# Fitting a minibinder to a GLPGLI family protein

A surface that mixes greasy and charged groups poses a double problem: a binder must cover the nonpolar side chains while leaving the polar ones with either water or a suitable partner. The site considered here, on a GLPGLI family protein from Chitinophaga barathri, placed methionines and aromatic rings among serines, amides and lysines.

The target sequence, possibly a single domain of the protein: MRNTILLAFFICIFQITYAQSYFEGKVVYANTFKSKVPNVTGEQMGKMIGTRQEYYIKDGNYKTLTNGLSVSGQLYDNKLNRLYNKTPMSDTLYWFDPSMDGSPAVSFEIIKNKKNILGNMCDALIVKSAKSVTTYYYSAKYKLNASLYTKHHYGGWYYFLSKSGALPLMTVVDNNQFTMVSVAVGIESMRLKAEDFLVKPGTPVKRSK

The starting minibinder, 69 residues long: MSPKEFFEEIFEGFSEDDEDLEELFMDVVREFRKAIFDGGFSNETFEERFNKLLVLHEILLKRKKKRKK

Predicted starting complex, target first:
């Protein structure tokens, strides 16, 4: 009895020490655009959407800071399932429900060991929809818990996470109007505070139509 | 609609209420960012939506500057 209890206790301790850890921290992405339309340049797209994005992620929540003229930041609140957008021209946060995917995948393909990014050999997930192809590069070194994002379908986010289980290190969006490349130029594991992912009290909020 | 026609429509219809223009801007932002992932626009629609972003951004920036003292 006593030795059996001690053994079970040691097994539980070893299982806790080997528990899977999920990425928490900051990623910096550099974004570039190549235009396929005659009257809008890739530089103009980069100005409006942003050429640099700081991305903070913790326990199903994320926050971004960008240099875009249209949206300078985003905040995803997992408990409320709200995606807040901040524009530089207003103190009001505009939010929407990200539970719908407007461009569902038609097919996908995974290519192992496709590209090295920041010293990480990445797999590629190629997602085809009716009008676009999105390629994600990811490494199992930077795991994310897909189960925290089951209600976040906007931008194909849950679709990607359900297959990759990982932070994207590079994303290529290719459609009839442009190619966008977003590539991680820095990744930093760090402890973040849950309070950093809350809407600051007193902030005006409105729902986007 | 051309950028010139859109600009004229904004001056005639919305120039009196900054909150309405801000909401319109954020609606266009949301639609445009959704279309990035969907790829669902014709080239003309994409250019029209992008030009709306540019025009509304310029108007709102000018109004923000006018309110500063």

All structures and all changes in binding came from prediction, not experiment. The binder met the target through helix 2, helix 3 and the loop between them. Each variant was made from the best design so far, the incumbent, and its swaps were carried forward only if it outperformed that design.

## Helix 3 and the patch around the target's Met45

Our model estimated that Phe50 to Leu with Leu60 to Glu diminished binding. In the starting design, Phe50 lay against the target's Val40, Gln44, Met45 and Met48, and Leu60 against its Met89. The variant could not be placed reliably, so its contacts were unknown. Shrinking one nonpolar side chain and charging another plausibly left both patches poorly covered.

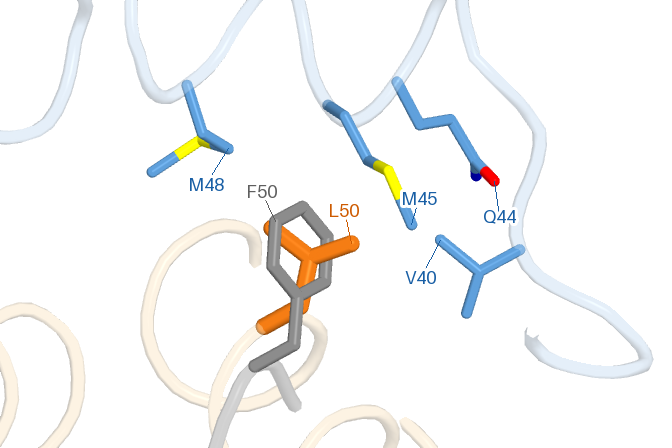
Phe50 to Leu beside the target's Val40, Gln44, Met45 and Met48, with the old side chain gray, the new one orange and target residues blue. These views use one predicted model apiece and draw its polar contacts as dashes; only those that persist from model to model count as bonds in the text.

Swapping Phe46 to Tyr and Glu47 to Tyr was predicted to leave an equally good binder. Tyr46 still touched the target's Val37, Met45 and Gln177, but no longer its Phe178. Tyr47 rested on the target's Asn39 and Val40 without the glutamate's hydrogen bond to Asn39. The retained packing apparently sufficed, but the starting design remained the incumbent.

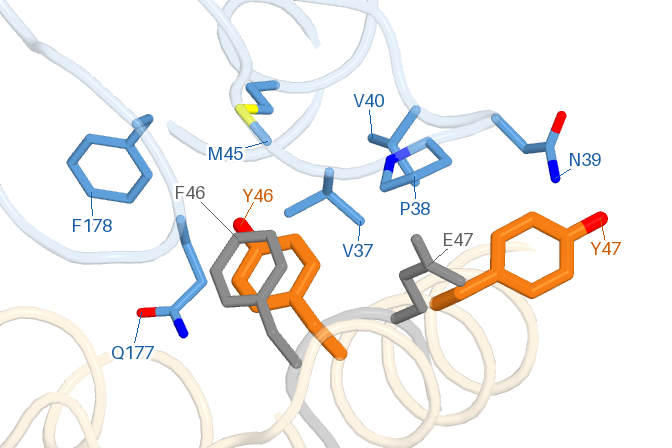
Phe46 to Tyr and Glu47 to Tyr among the target's Val37, Asn39, Val40, Met45, Gln177 and Phe178.

## Helix 2 and the loop that follows it

Put simply, Arg30 to Gly with Gly39 to Ile was expected to make the binder stick much as before. Arg30 had leaned on the target's Phe96 and hydrogen-bonded to its Lys209 backbone, and glycine did neither. In the loop, Ile39 only grazed the target, as Gly39 had. The binder's Lys34 came into contact with the target's Phe96, perhaps standing in for the arginine.

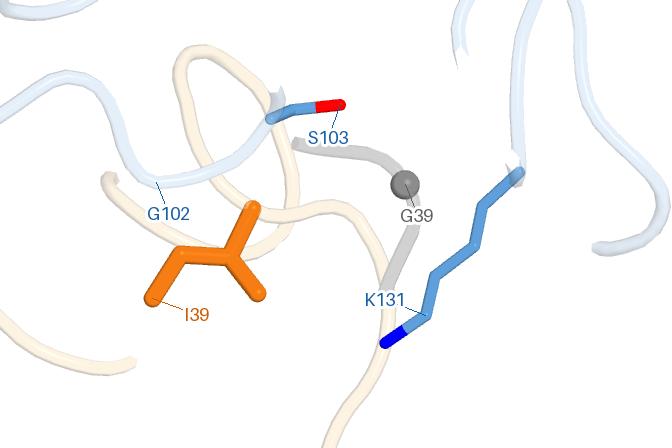
Gly39 to Ile near the target's Gly102, Ser103 and Lys131, with the old binder laid onto the new pose.

Glu19 to Leu with Glu22 to Asp left the predicted hold on the target looser than the incumbent's. Glu19 had only brushed the target's Lys206, and leucine found no lasting partner. Glu22 had hydrogen-bonded to the target's Ser90 and Tyr94, which Asp22 scarcely reached. Aspartate keeps the charge but is one methylene shorter, so lost reach was a likely cause.

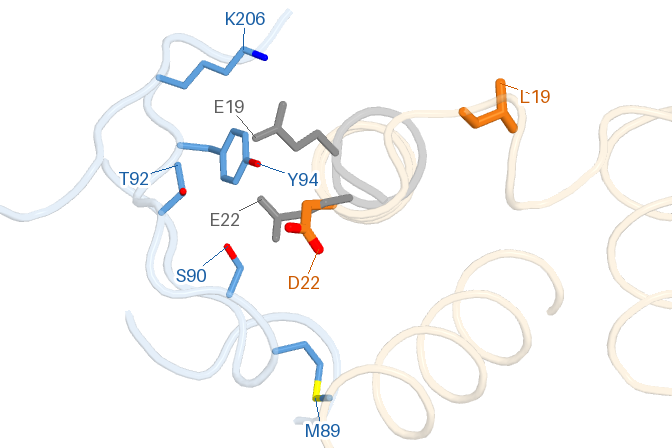
Glu22 to Asp and Glu19 to Leu near the target's Ser90, Tyr94 and Lys206.

With Glu8 to Lys and Gly40 to Asp, predicted binding went up. Position 8, in helix 1, made no persistent contact in either form. Gly40 had skimmed the target's Lys131, whereas Asp40 settled against its Gln177 and formed a backbone hydrogen bond to it, replacing one from the binder's Phe41. A better-seated loop may have helped, although an indirect effect of Lys8 could not be excluded. Both swaps passed into the new incumbent.

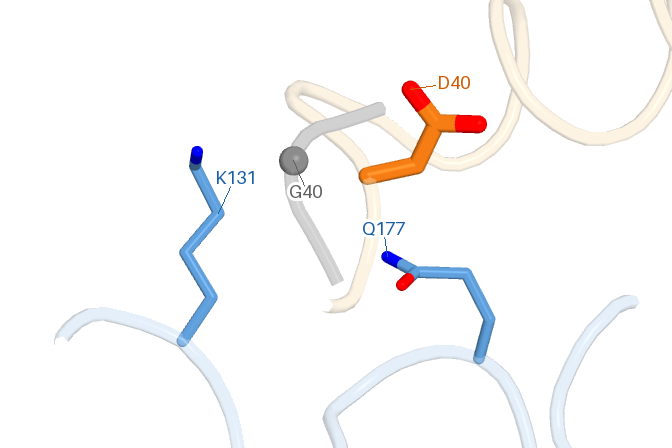
Gly40 to Asp beside the target's Lys131 and Gln177.

## The two ends of the interface

The model estimated that Ile36 to Thr with Lys64 to Tyr reduced binding. Ile36, in helix 2, had bridged the target's Ile49 and Phe178, but the smaller, more polar threonine reached only Phe178. Late in helix 3, Tyr64 exchanged the lysine's hydrogen bond to the target's Pro88 backbone for one to its Asp91. Thinner nonpolar packing at position 36 was a reasonable explanation, though neither swap was tested alone.

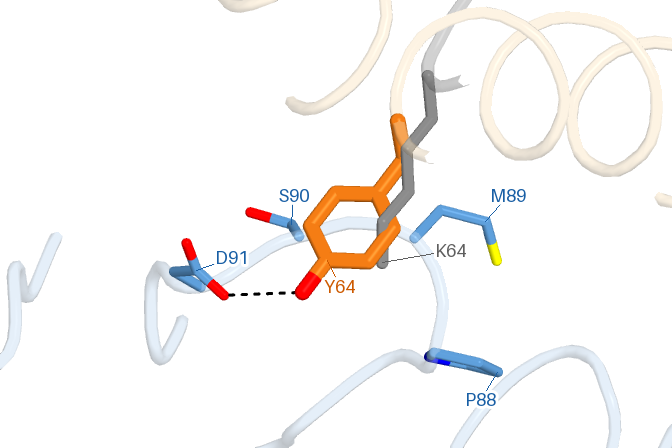
Lys64 to Tyr beside the target's Pro88, Met89, Ser90 and Asp91.

Swapping Glu22 to Lys and Leu61 to Phe was predicted to give a far weaker binder. Phe61 touched the target's Met89, as leucine had. Lys22 stayed against the target's Ser90 but lost the hydrogen bonds to that residue and to its Tyr94. A carboxylate can accept hydrogen bonds from hydroxyls and a lysine ammonium group cannot, which pointed again to position 22.

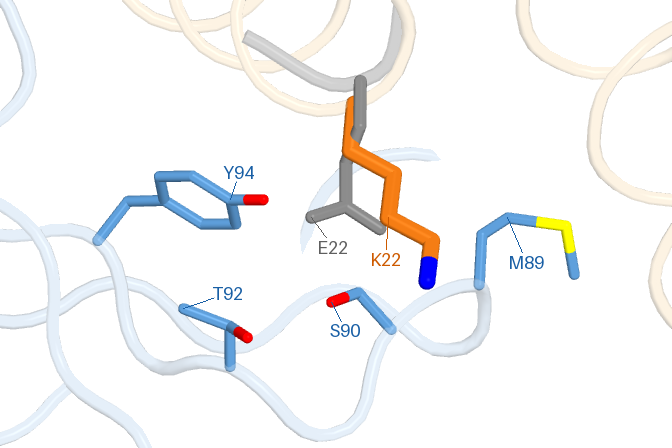
Glu22 to Lys near the target's Met89, Ser90, Thr92 and Tyr94.

In short, Asn43 to Tyr with Lys64 to Met made the modelled binder stick much less tightly. The loop's Asn43 had touched the target's Val37 and hydrogen-bonded to its Gln177, while the bulkier tyrosine held no stable contact. Backbone hydrogen bonds from the binder's Phe37 and Asp40 also vanished, suggesting a disturbed loop. Met64 stayed on the target's Met89 but gave up the bond to its Pro88.

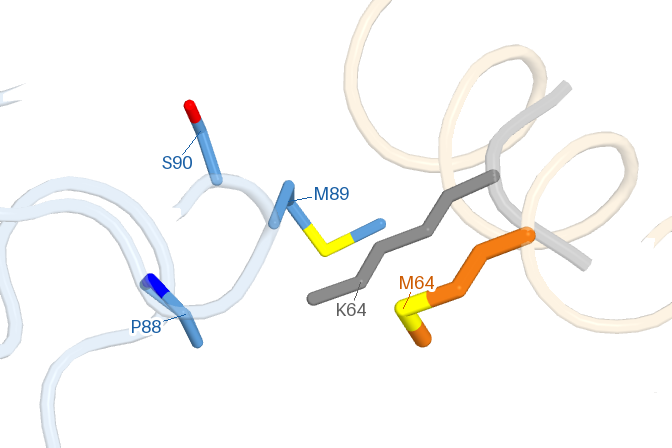
Lys64 to Met beside the target's Pro88, Met89 and Ser90.

Arg30 to Lys with Asn43 to Val left the computed hold looser than the incumbent's. Lys30 preserved the hydrogen bond to the target's Lys209 backbone but left its Phe96. Val43 still met the target's Val37, yet had no amide to offer its Gln177. Because an earlier variant had tolerated glycine at position 30, the loop swap was the likelier cause.

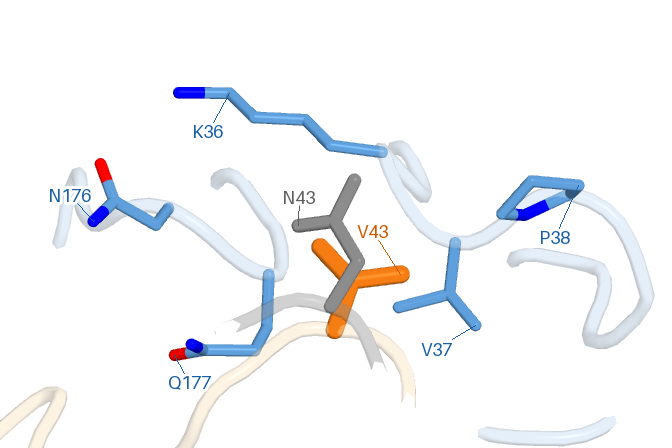
Asn43 to Val near the target's Val37, Pro38, Asn176 and Gln177.

## Helix 2 and the target's C-terminal lysines

With Glu23 to Gln and Ile36 to Tyr, predicted binding went down sharply. Neutral Gln23 remained against the target's Tyr94 but lost the salt bridge to its Lys206. Tyr36 left the target's Ile49, lying instead among its Phe33, Phe178 and Met180 with a backbone hydrogen bond to its Asn175. Either the missing charge or the large ring could have outweighed these new contacts.

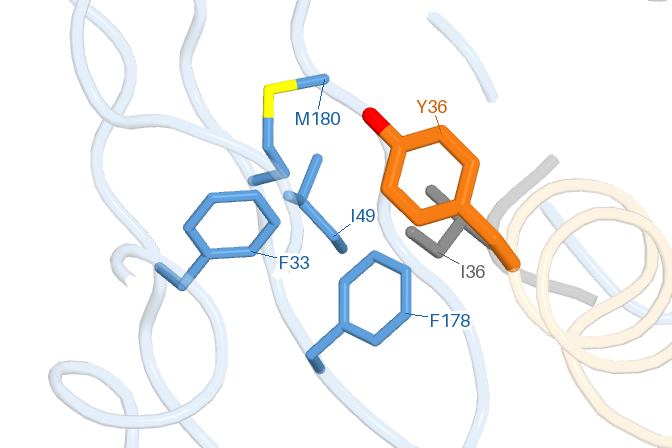
Ile36 to Tyr among the target's Phe33, Ile49, Phe178 and Met180.

Our model estimated that Glu23 to Arg with Ala35 to Lys greatly diminished binding. Arg23 put a positive charge beside the target's Lys206, where glutamate had formed a salt bridge. Ala35 had only skirted the target's Asn175 and Phe178, and Lys35 found no regular partner. Turning attraction into repulsion was the simplest explanation, consistent with the decline when the acid was neutralized.

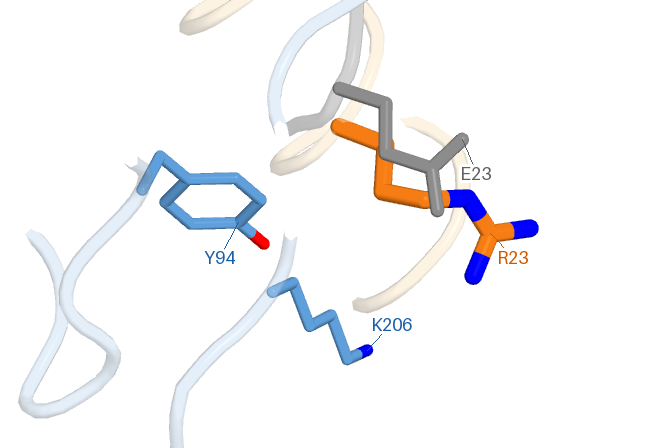
Glu23 to Arg beside the target's Tyr94 and Lys206.

Swapping Asp27 to Asn and Lys64 to Gln was expected to leave about as good a binder, so the incumbent stood. Asn27 kept the hydrogen bond to the target's Lys209 backbone, which evidently needed no charge. Gln64 hardly met the target's Pro88 and Met89. The binder's Asp40 and Asn43 also lost their hydrogen bonds to the target's Gln177, a warning that those bonds alone could not explain the earlier loop results.

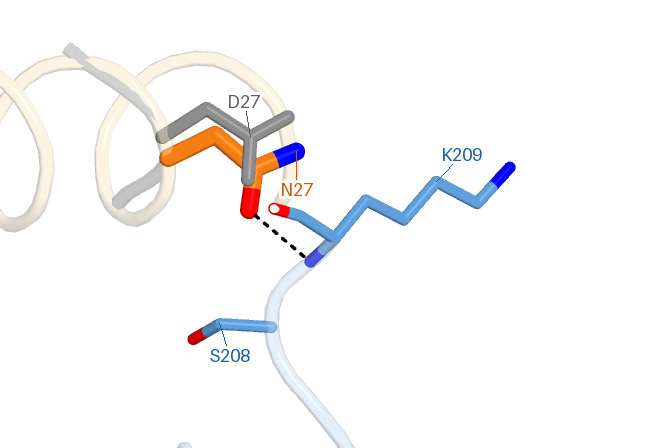
Asp27 to Asn beside the target's Ser208 and Lys209.

## Packing around the target's Met48, Ile49 and Met89

Put simply, Phe32 to Ile with Lys64 to Ile was predicted to make the binder stick more tightly, and both swaps joined the incumbent. Ile32 only grazed the target's Ile49, where phenylalanine had rested. Ile64 stayed on the target's Met89 without the bond to its Pro88. These local changes did not explain the gain. Elsewhere, the binder's Phe37 reached the target's Ile49, and the binder's Arg33 gained hydrogen bonds to the target's Gln74 and Tyr154, so helix 2 may have settled more favorably.

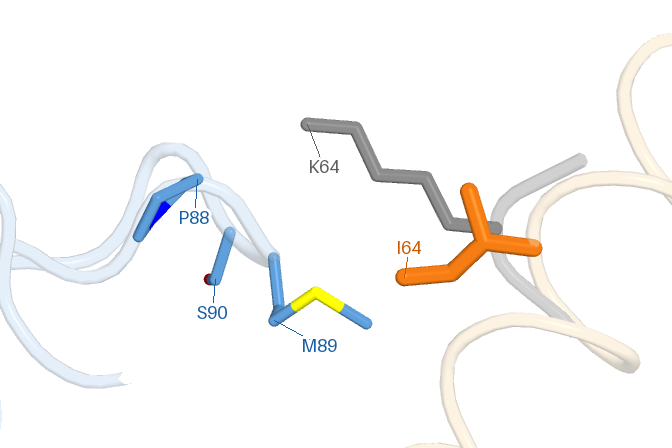
Lys64 to Ile beside the target's Pro88, Met89 and Ser90.

Phe46 to Tyr with His57 to Ile left the predicted hold far looser than the new incumbent's. Phe46 had lain against the target's Met45, Gln177 and Phe178, and His57 among its Met48, Leu69 and Met89. No dependable structure emerged for the variant complex. Tyr46 had been tolerated before, albeit in a different background, so suspicion fell on replacing the flat histidine ring with a branched aliphatic group.

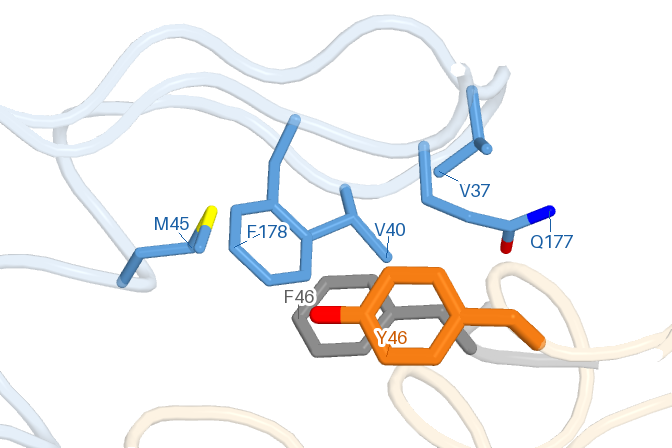
Phe46 to Tyr near the target's Met45, Gln177 and Phe178, with the variant laid onto the earlier design's pose.

With Arg33 to Asn and Leu54 to Gln, computed binding went down. Asn33 retained the backbone hydrogen bond to the target's Tyr154 but lost the longer arginine's contacts with its Val71 and Gln74. Polar Gln54 made only glancing contact with the target's Met48, which leucine had covered. Lost reach, lost nonpolar contact or both could have been responsible.

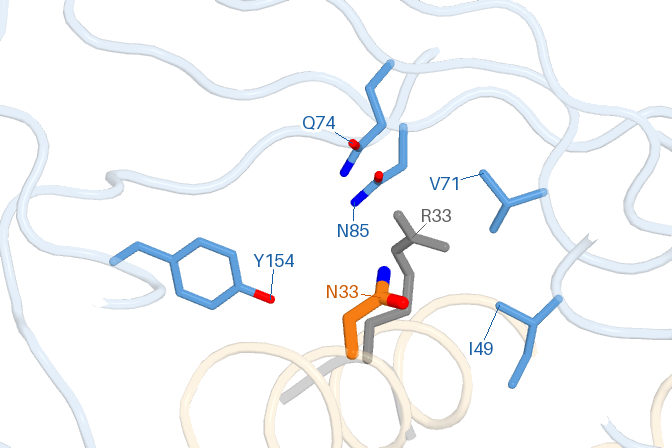
Arg33 to Asn near the target's Val71, Gln74 and Tyr154.

## Helix 2 at the target's Tyr94

The model estimated that Glu22 to Lys with Leu60 to Phe severely weakened binding. Phe60 kept the leucine's contact with the target's Met89. Lys22 again forfeited the hydrogen bonds to the target's Ser90 and Tyr94, and the incumbent's salt bridge from Glu19 to the target's Lys206 disappeared. A second large decline, with a different companion swap, strengthened the case against lysine here.

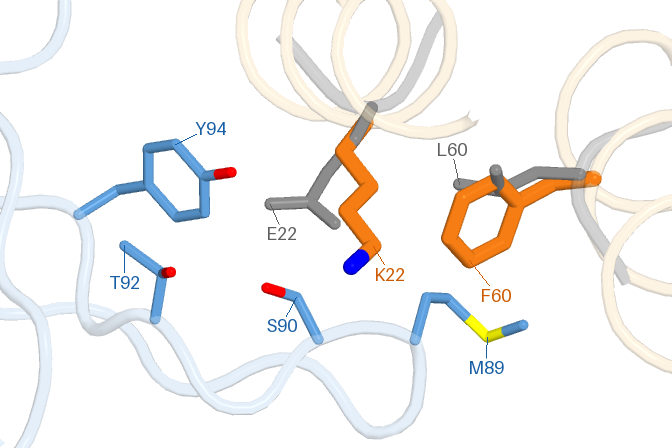
Glu22 to Lys and Leu60 to Phe near the target's Met89, Ser90, Thr92 and Tyr94.

Swapping Met26 to Ala and Thr45 to Glu was predicted to leave a much weaker binder. Met26 had spanned the target's Thr87 and Tyr94, whereas alanine reached only the tyrosine, with which the binder's Glu22 lost its hydrogen bond. In the loop, Thr45 had merely brushed the target's Gln177, and Glu45 made no lasting contact. The methionine probably both filled space and steadied the neighboring polar contacts.

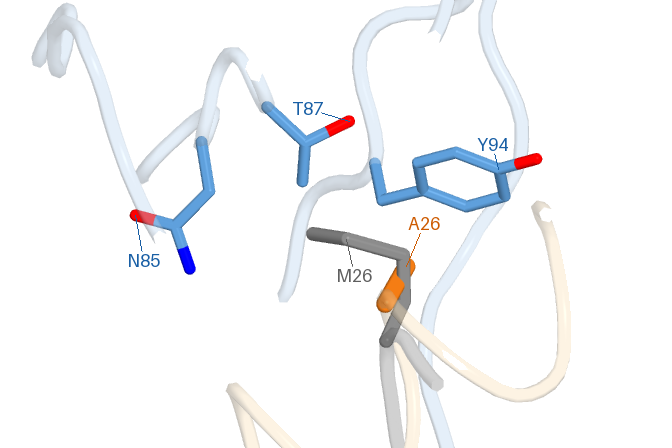
Met26 to Ala near the target's Asn85, Thr87 and Tyr94.

## The whole interface

The best design carried Glu8 to Lys, Phe32 to Ile, Gly40 to Asp and Lys64 to Ile. It was predicted to bind far better than the starting design, and its interface was modelled with confidence.

Its sequence: MSPKEFFKEIFEGFSEDDEDLEELFMDVVREIRKAIFDGDFSNETFEERFNKLLVLHEILLKRIKKRKK

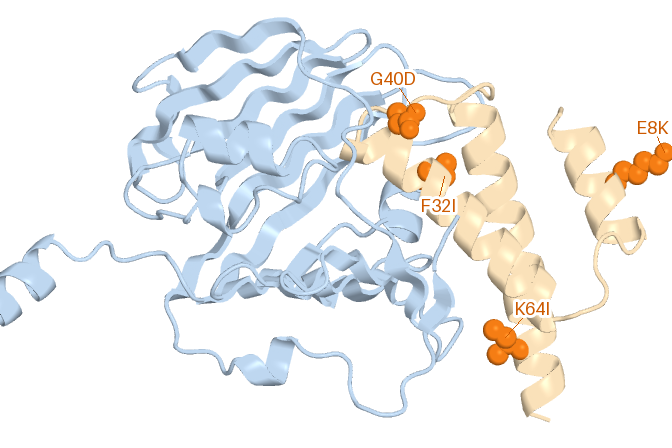
The final complex, with the target pale blue, the binder pale orange and the side chains that differ from the start as orange spheres.

Because swaps came in pairs, the preferences at single positions remained inferences. On helix 2, the predictions favored glutamates at 22 and 23, the first reaching the target's Ser90 and Tyr94 and the second pairing with its Lys206. They also favored a long nonpolar side chain at 26, arginine at 33, and isoleucine at 36 between the target's Ile49 and Phe178. In the loop, they favored Asn43 and Asp40, the latter introduced together with Lys8.

On helix 3, the predictions favored rings at 46, 50 and 57 and leucine at 54, covering the target's Met45, Met48 and Met89. The binder's Leu60, Leu61 and Ile64 added nonpolar contact with that last methionine, with Ile64 favored in combination with Ile32. Binder positions 27, 30, 39 and 47 appeared more permissive.

The changes to avoid, by these predictions, were shortening or reversing the acid at 22, neutralizing or reversing it at 23, replacing Asn43 or His57, trimming positions 26, 33 or 50, and putting polar groups at 36, 54 or 60.